# Fitting a nanobody to UPF0235 protein FJ288_00640

A leucine near the C-terminus stands out at this site, offering both a greasy side chain and a backbone open to hydrogen bonding. It belongs to our target, UPF0235 protein FJ288_00640 from unclassified Planctomycetota.

Target sequence: MAEIVRAHAAGAVLAVKVVPGSSRERVVGPLGERLKVAVRKPAEKGAANKAVCVLVAEALGLRHGDVEVLRGRARPEKDLLIRGVSPAEALRRLLTQPAEY

Starting nanobody: QVQLVESGGALVQPGGSLRLSCAASGFTVNSGIMRWYRQAPGKEREWVAGILVGFGLTSYEDSVKGRFTISRDDARNTVYLQMNSLKPEDTAVYYCAKLDDWSSSSSKLYWGQGTQVTVSS

Computed backbone of the complex, before any changes:
């Protein structure tokens, strides 16, 4: 809980590592101290950042505007700000979403 | 191909303990998300517990907090649910599940066949 999901005044910060140019967009699982996230977009500036935020918002059941890059816009290791949820709630969403099927 | 087989369900008295096992094949239980669900007669299946395996981070449904513990054994490729202080309301078929991955278009849970837990005097 400590390093992968941290507190922030506006909510929580999720530590990710982005793998660009993937055939599928998905949240894969742990990679070191970060959550591995694969996106289709290449590492070109801005494209991977938007894709990762959209994917993480959907994986957590949040609106796309609730997730933004806080740190690491130009590198694969990124800190994502998740607005409106506590770190504990963000973890719960990671472990319960999607709920059915 | 992913397969999950639960075992360890039994009839037990209130206050008792059981350990359920979820043996996995077709993938390695050393990272990712594993979950336990349960379904009581006449009720919908409900989430009980989850683990983010690589980090050891866990979360539990409120009614089982402090009584149930999810854990893993990498050598046996198995996830466990230790259930203590069992109550009649815990009576259900217990399922383990693997989330394939979170995807905007194709997230899928793989399910085991379930194991029956009955808590009765």
């Amino acid at each position: 809980m400590a390093e992968i999901v941290r507190a922030h005044a506006a909510g929580a910060v999720l530590a990710v590592k982005v793998v660009p140019g993937s055939s599928r967009e998905r949240v894969v699982g742990p990679l070191g101290e970060r959550l591995k996230v694969a996106v289709r977009k290449p590492a070109e500036k801005g494209a991977a950042n938007k894709a990762v935020c959209v994917l993480v918002a959907e994986a957590l059941g949040l609106r796309h505007g609730d997730v933004e890059v806080l740190r690491g816009r130009a590198r694969p290791e990124k800190d994502l700000l998740i607005r409106g949820v506590s770190p504990a709630e963000a973890l719960r969403r990671l472990l319960t979403q999607p709920a059915e099927y | 191909q992913v397969q999950l087989v639960e075992s360890g369900g039994a009839l037990v008295q209130p206050g008792g303990s059981l350990r359920l096992s979820c043996a996995a094949s077709g993938f390695t239980v050393n990272s990712g998300i594993m979950r336990w669900y349960r379904q009581a007669p006449g009720k919908e299946r409900e989430w009980v517990a989850g683990i983010l395996v690589g980090f050891g981070l866990t979360s539990y449904e409120d009614s089982v907090k402090g009584r149930f513990t999810i854990s893993r054994d990498d050598a046996r490729n198995t996830v466990y649910l230790q259930m203590n202080s069992l109550k009649p309301e815990d009576t259900a078929v217990y399922y383990c599940a693997k989330l394939d991955d979170w995807s905007s278009s194709s997230s899928k849970l793989y399910w085991g066949q379930g194991t029956q837990v009955t808590v009765s005097s």

Numbering is sequential along each chain and follows no antibody convention. Every structure and binding effect here is a computational prediction, with nothing measured.

That leucine, target Leu95, lies in a helix and meets the binder's Ile33 and Arg35, both in the first binding loop, CDR1. The binder's CDR2 covers target Ile4, Pro30 and Leu91, while CDR3 reaches the target strand at Arg26 and Val27. Each mutant is made from the best design so far, the parent, and compared with it.

## 1. D101G and S106D

In CDR3, Asp101 forms a salt bridge with target Arg26, while Ser106 has no steady partner. The pair of changes is expected to reduce affinity, so the parent stays.

Gly101 only grazes target Arg26 and Val27, and Asp106 hardly reaches target Arg24. Glycine may loosen the loop while offering nothing in place of the lost contact.

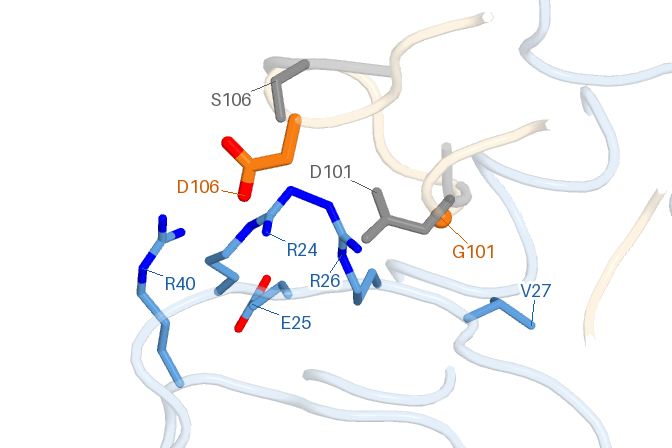
D101G and S106D near target Arg24, Arg26 and Val27, with old side chains gray, new ones orange and target residues blue. Each close-up shows one of several predicted models, with close polar atoms joined by dashes; some don't hold up in repeat predictions, and the text doesn't count them.

## 2. N30R, G32S and S104G

In CDR1, Asn30 makes no lasting contact and Gly32 skims target Pro30; in CDR3, Ser104 brushes target Glu25 and Glu58. The modelled interaction gets stronger, and this mutant becomes the parent.

The new residues touch little themselves. Elsewhere, binder Leu52 and Ser59 settle against target Leu95, while Ile33 loses its packing there and Trp102 eases off target Val27 and Leu94. The benefit may come from this reseating, with no single change separable as the cause.

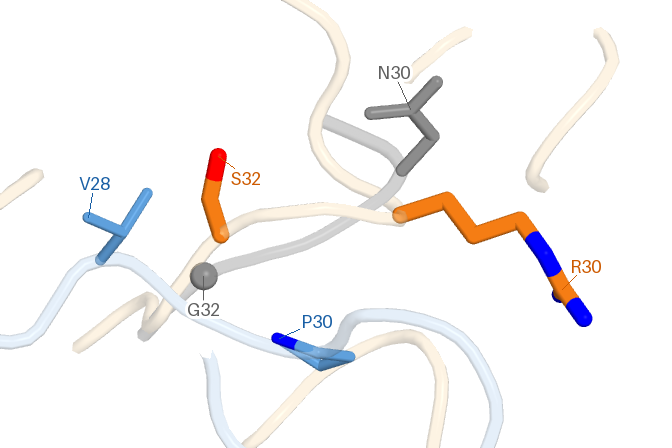
G32S and N30R beside target Val28 and Pro30.

## 3. F55L and S103T

Phe55 in CDR2 rests against target Ile4, Pro30, Glu33 and Arg34, and Ser103 in CDR3 grazes target Glu25. These changes are predicted to be neutral and are not kept.

Leu55 retains those partners except Arg34, Thr103 brushes target Glu25 and Leu55, and binder Ile33 gains packing against target Leu94. A smaller hydrophobic side chain seems able to do most of the ring's work.

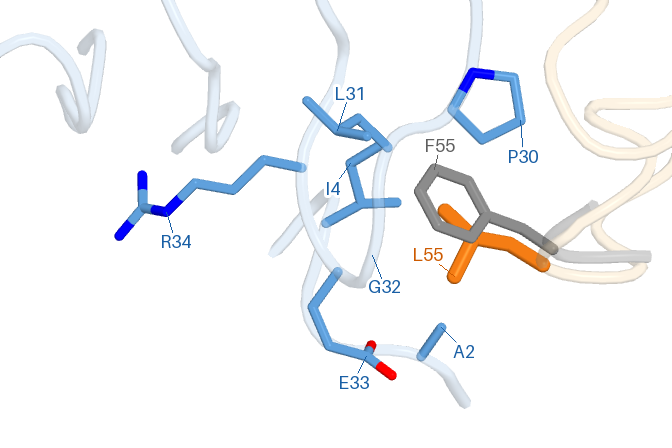
F55L among target Ile4, Pro30, Glu33 and Arg34.

## 4. S31V and R35Q

Within CDR1, Ser31 lightly touches target Val28, Gly29 and Pro30, and Arg35 hydrogen-bonds to the backbone of target Leu94 and Leu95. The mutant comes out far behind in the prediction and is dropped.

Val31 keeps the same light contacts, but Gln35 bonds only to target Leu95. New contacts from binder Tyr37, Phe55 and Trp102 do not compensate. Arginine's long, charged, forked side chain suits the carbonyls at a helix end, so its loss is the likelier cause, though valine may contribute.

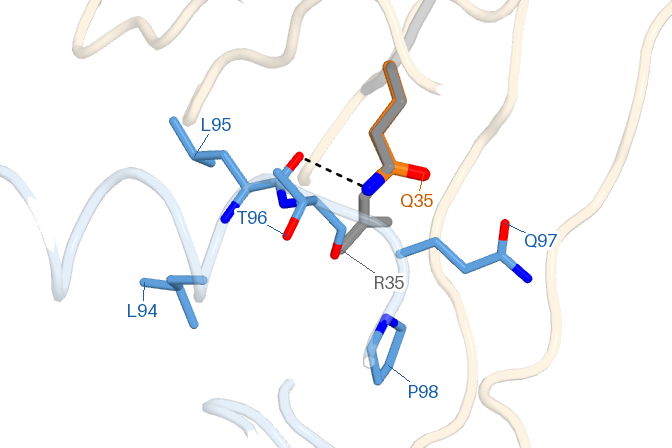
R35Q beside target Leu94, Leu95 and Gln97.

## 5. S32M, I33Q and R35N

Ser32 and Ile33 of CDR1 sit loosely against the target strand around Val28, with Ile33 also near target Leu95. Arg35 holds the backbone at the helix end. Together the changes are predicted to be severely damaging, and the parent stands.

No reliable bound arrangement emerges, so there are no new contacts to read. Asparagine may be too short to replace arginine, while methionine and glutamine may fit poorly against the strand.

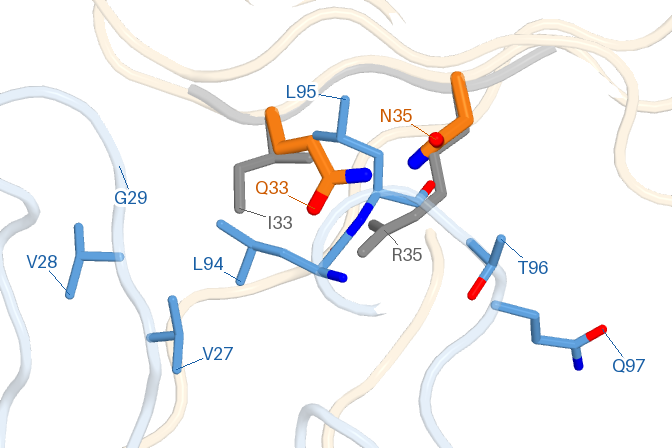
I33Q and R35N laid onto the parent's pose, near target Val28, Leu94 and Leu95.

## 6. I33P and L52G

Ile33 skims target Val27 to Gly29 and Leu95, while Leu52 in CDR2 nestles among target Pro30, Leu94 and Leu95. This combination is expected to reduce affinity sharply and is discarded.

The binder cannot be placed with confidence. Plausibly, glycine removes a hydrophobic link between the target's strand and helix, and proline distorts the binder's own backbone.

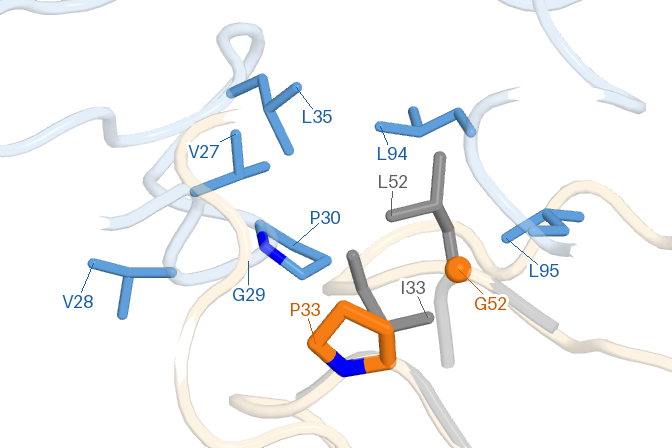
L52G and I33P overlaid on the parent's pose, with target Pro30, Leu94 and Leu95.

## 7. G54R and T58G

In CDR2, Gly54 just reaches target Pro30, and Thr58 lies at the fringe of target Leu91 and Leu95. The changes are predicted to be beneficial, and both are carried forward.

Arg54 lies against target Pro30 and Gly32, hydrogen-bonds to that glycine's backbone and forms a salt bridge with target Glu33. Gly58 stays peripheral. Arginine's reach into this acidic loop is an attractive explanation, although neither change is tested alone.

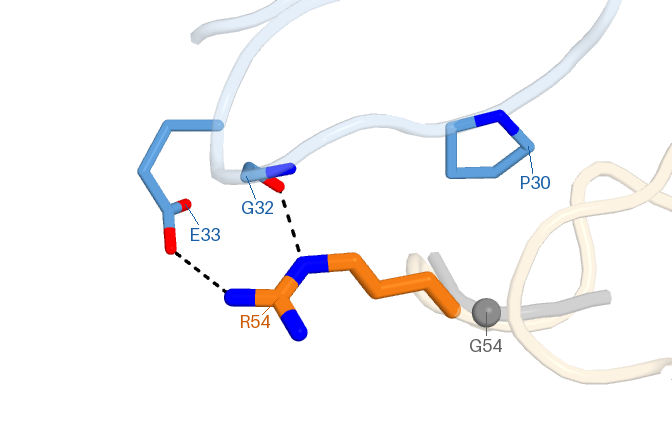
G54R with target Pro30, Gly32 and Glu33.

## 8. S31N and L99V

Ser31 in CDR1 brushes target Gly29 and Pro30, and Leu99 in CDR3 grazes target Val27. Here the modelled interaction gets weaker, so the parent is retained.

Asn31 touches what serine did, and Val99 has no steady partner. Binder Asp101 gains a salt bridge with target Arg24, and Trp102 packs against target Val27. The contacts do not readily explain the decline.

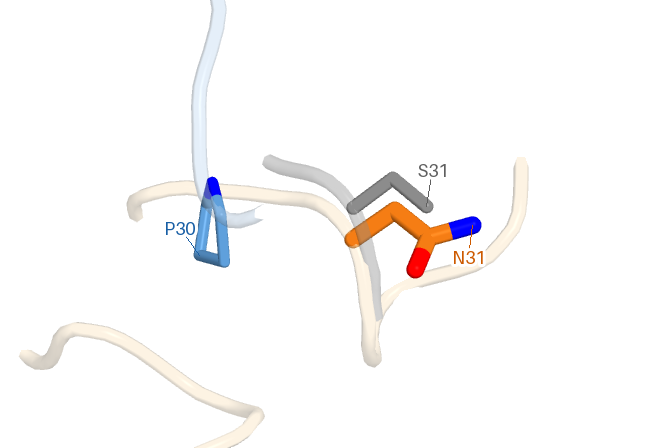
S31N next to target Pro30.

## 9. D101I and L109Y

In the parent's CDR3, Asp101 now leans on target Val28, and Leu109 on target Ala99. The mutant comes out ahead in the prediction and takes over as parent.

Ile101 only skims target Glu25 and Arg26. Tyr109 keeps the packing and adds a hydrogen bond to the backbone of target Pro98. Binder Arg35 and framework Tyr37 engage target Gln97, while framework Arg45 meets target Ala99. A closer hold on the target's C-terminal tail probably underlies the gain, to which either change may contribute.

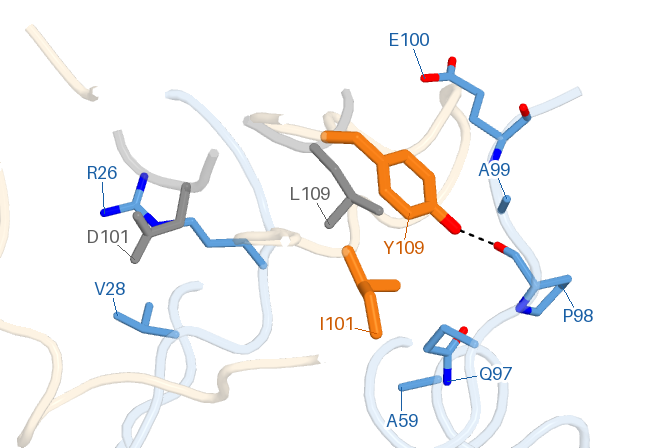
L109Y and D101I with target Arg26, Val28, Pro98 and Ala99.

## 10. V53P, R54Q and D100N

In CDR2, Val53 grazes target Pro30, while Arg54 covers that proline and bonds to the backbone of target Gly32. Asp100 in CDR3 lightly touches target Arg26. The set is predicted to be strongly deleterious and is left behind.

The model finds no convincing placement. Proline may bend CDR2 just as glutamine shortens its reach, but the three effects cannot be separated.

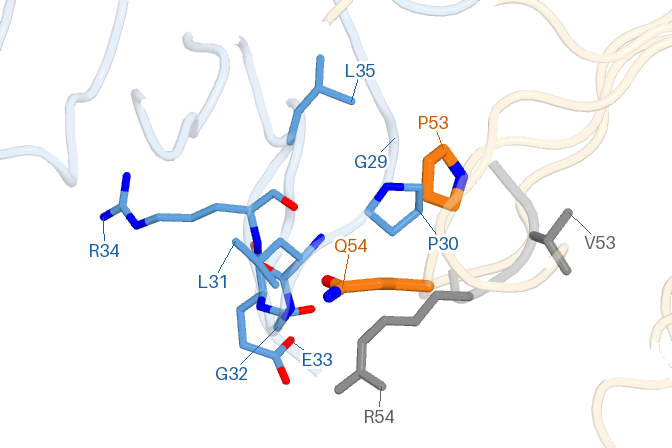
R54Q and V53P superposed on the parent's pose, near target Pro30, Gly32 and Glu33.

## 11. S31K, R35N and R54K

Ser31 borders target Val28 to Pro30. Arg35 engages target Leu94, Leu95 and Gln97, and Arg54 engages target Pro30 and Gly32. The modelled interaction gets much weaker, and the parent remains.

The bound position is too uncertain to interpret. Both arginines that bonded to these stretches of target backbone are gone, and asparagine and lysine presumably cannot reproduce their hydrogen-bond geometry.

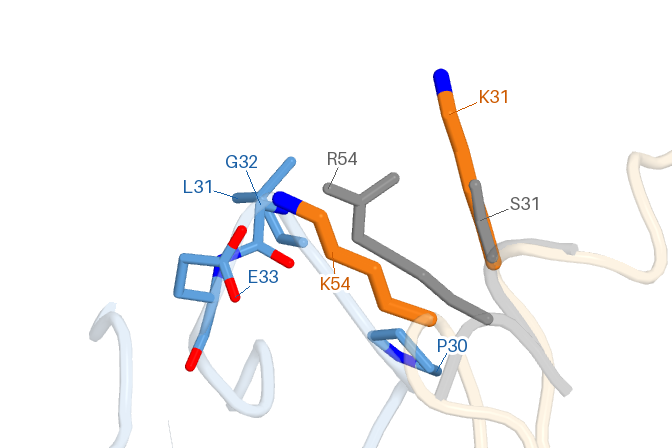
R54K and S31K laid onto the parent's pose, beside target Pro30 to Glu33.

## 12. S31N and W102L

Ser31 sits at the edge of target Val28 to Pro30, and Trp102 in CDR3 lies against target Arg24. These changes are expected to reduce affinity and are not adopted.

Asn31 keeps the faint contacts, Leu102 shifts to target Arg26, and Ile101 gains target Val27. In CDR2, Leu52 loses its packing against target Pro30, and Arg54 its bond to target Gly32. Losing a flat ring that suits arginine may matter, as may the asparagine near CDR2.

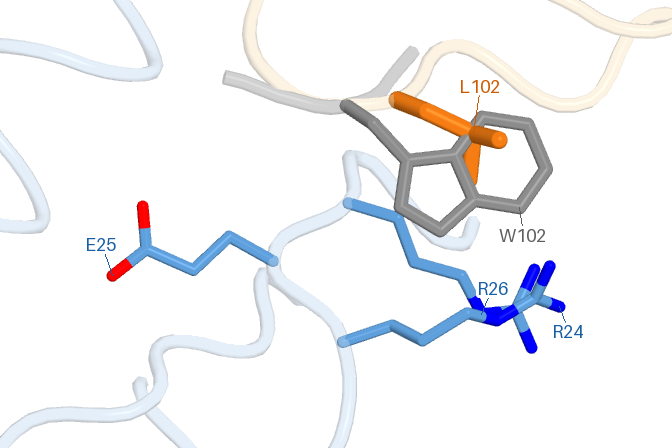
W102L beside target Arg24, Glu25 and Arg26.

## 13. S31N and D100E

Both residues are peripheral: Ser31 by the target strand, and Asp100 by target Arg26. In the prediction this mutant comes out behind, leaving the parent in place.

Asn31 adds no contact, and Glu100 merely brushes target Arg24 and Arg26. Binder Arg54 again loses its bond to target Gly32. This recurrence suggests that S31N disturbs CDR2, although it never appears alone.

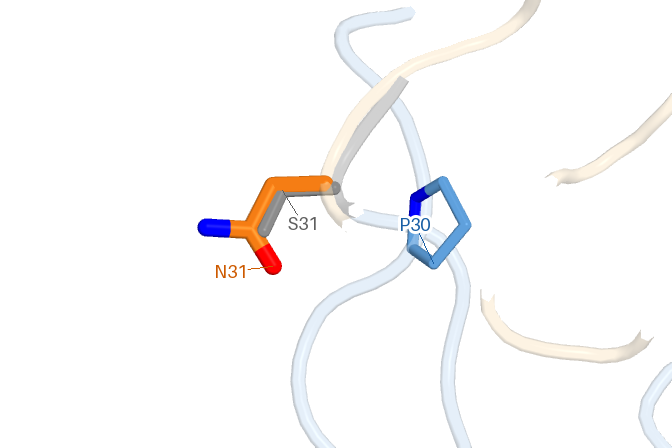
S31N and the neighboring target Pro30.

## 14. S31G, D100E and I101G

Ser31 skims target Val28 to Pro30; in CDR3, Asp100 and Ile101 graze target Arg26, with Ile101 also near target Glu25. The trio is predicted to be deleterious and is set aside.

The new residues make only glancing contacts. Farther off, packing disappears between binder Ile33, Arg35 and Arg45 and target Leu94, Gln97 and Ala99, respectively. The added glycines may let the loops move enough to unsettle the interface.

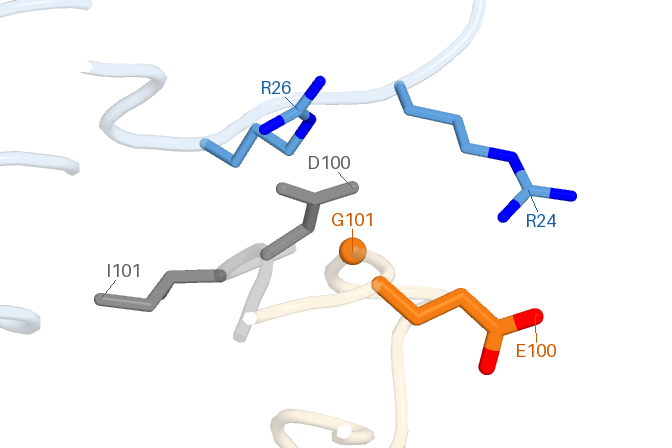
I101G and D100E near target Arg24 and Arg26, with the parent laid onto the mutant's pose.

## 15. W102L and S106G

Trp102 rests on target Arg24, while Ser106, also in CDR3, has no regular partner. The modelled interaction gets weaker, and neither change is kept.

Leu102 still meets target Arg24, Gly106 remains free, and Ile101 gains target Val27. However, binder Arg35 and Tyr37 lose their hold on target Gln97, and Tyr37 also on target Ala99. With both W102L mutants behind, tryptophan may help seat the binder, though the accompanying changes cloud that inference.

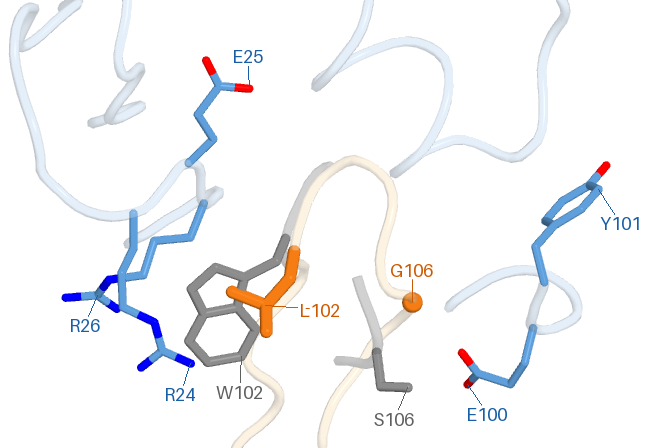
W102L and S106G with target Arg24, Arg26 and Glu100.

## 16. R35K and Y109W

Arg35 bonds to the backbone of target Leu94 and Leu95, while Tyr109 bonds to that of target Pro98 and rests on target Ala99. These changes are predicted to be highly damaging, so the parent continues.

Lys35 still touches target Leu95 but bonds to the backbone of target Thr96 instead. Trp109 moves to target Gln97 and makes no hydrogen bond, and binder Tyr37, Arg45 and Leu99 lose packing along the tail. Preserving charge and aromatic character is apparently insufficient when the hydrogen-bonding groups change shape.

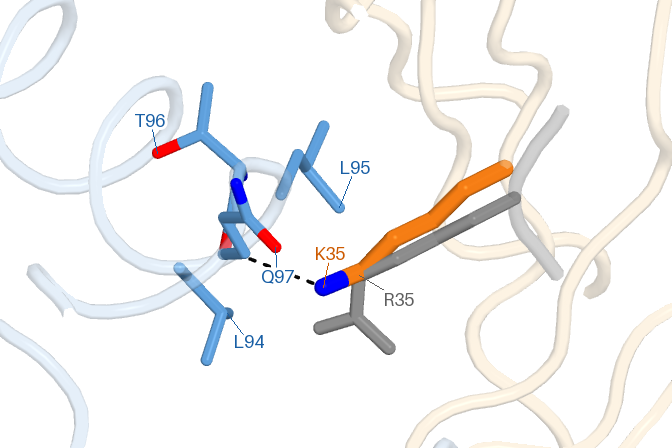
R35K beside target Leu94 to Gln97.

## 17. G50K and S107D

Gly50 in CDR2 lies just within reach of target Leu95, and Ser107 in CDR3 has no stable contact. The mutant falls far behind in the prediction and is rejected.

No trustworthy complex is obtained. Lysine probably forces bulk and charge into the hydrophobic space around target Leu95, though a contribution from Asp107 cannot be excluded.

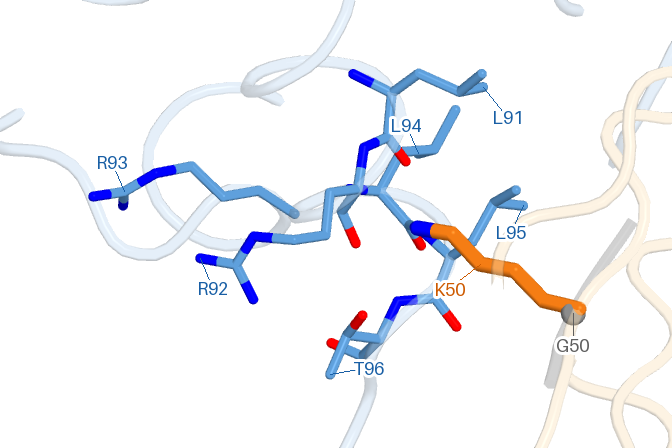
G50K overlaid on the parent's pose, near target Leu91, Leu94 and Leu95.

## The final design

The best design is mutant 9, which carries N30R, G32S, G54R, T58G, D101I, S104G and L109Y. It comes out far ahead of the start in the prediction, and its interface is modelled with confidence.

Final sequence: QVQLVESGGALVQPGGSLRLSCAASGFTVRSSIMRWYRQAPGKEREWVAGILVRFGLGSYEDSVKGRFTISRDDARNTVYLQMNSLKPEDTAVYYCAKLDIWSGSSSKYYWGQGTQVTVSS

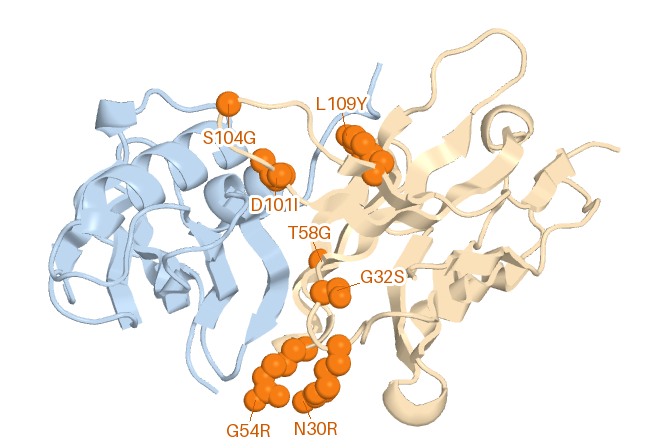
The whole final complex, with the target pale blue, the binder pale orange and side chains that differ from the start as orange spheres.

## What this target wants from a binder

The predictions favor hydrophobic cover for target Leu91, Leu94 and Leu95, supplied by binder Ile33, Trp47, Leu52 and Leu57, with a small Gly50 alongside. Binder position 55 suits a hydrophobic residue over target Ile4 and Pro30, whether phenylalanine or leucine.

They also favor side chains that hydrogen-bond to exposed target backbone: binder Arg35 at the helix end, Arg54 at the loop around target Gly32, and Tyr37 and Tyr109 along the tail. Arginine at 35 has the most consistent support, since every mutant replacing it, even with lysine, falls far behind. On the flank, the favored design keeps Trp102 against target Arg24 and Ser103 bonded to target Glu58.

The predictions argue against bulk at binder position 50, loss of Leu52, proline at 33 or 53, glycine at 101, and replacement of Ser31, despite its faint contacts. Because every mutant combines changes, each of these preferences remains an inference.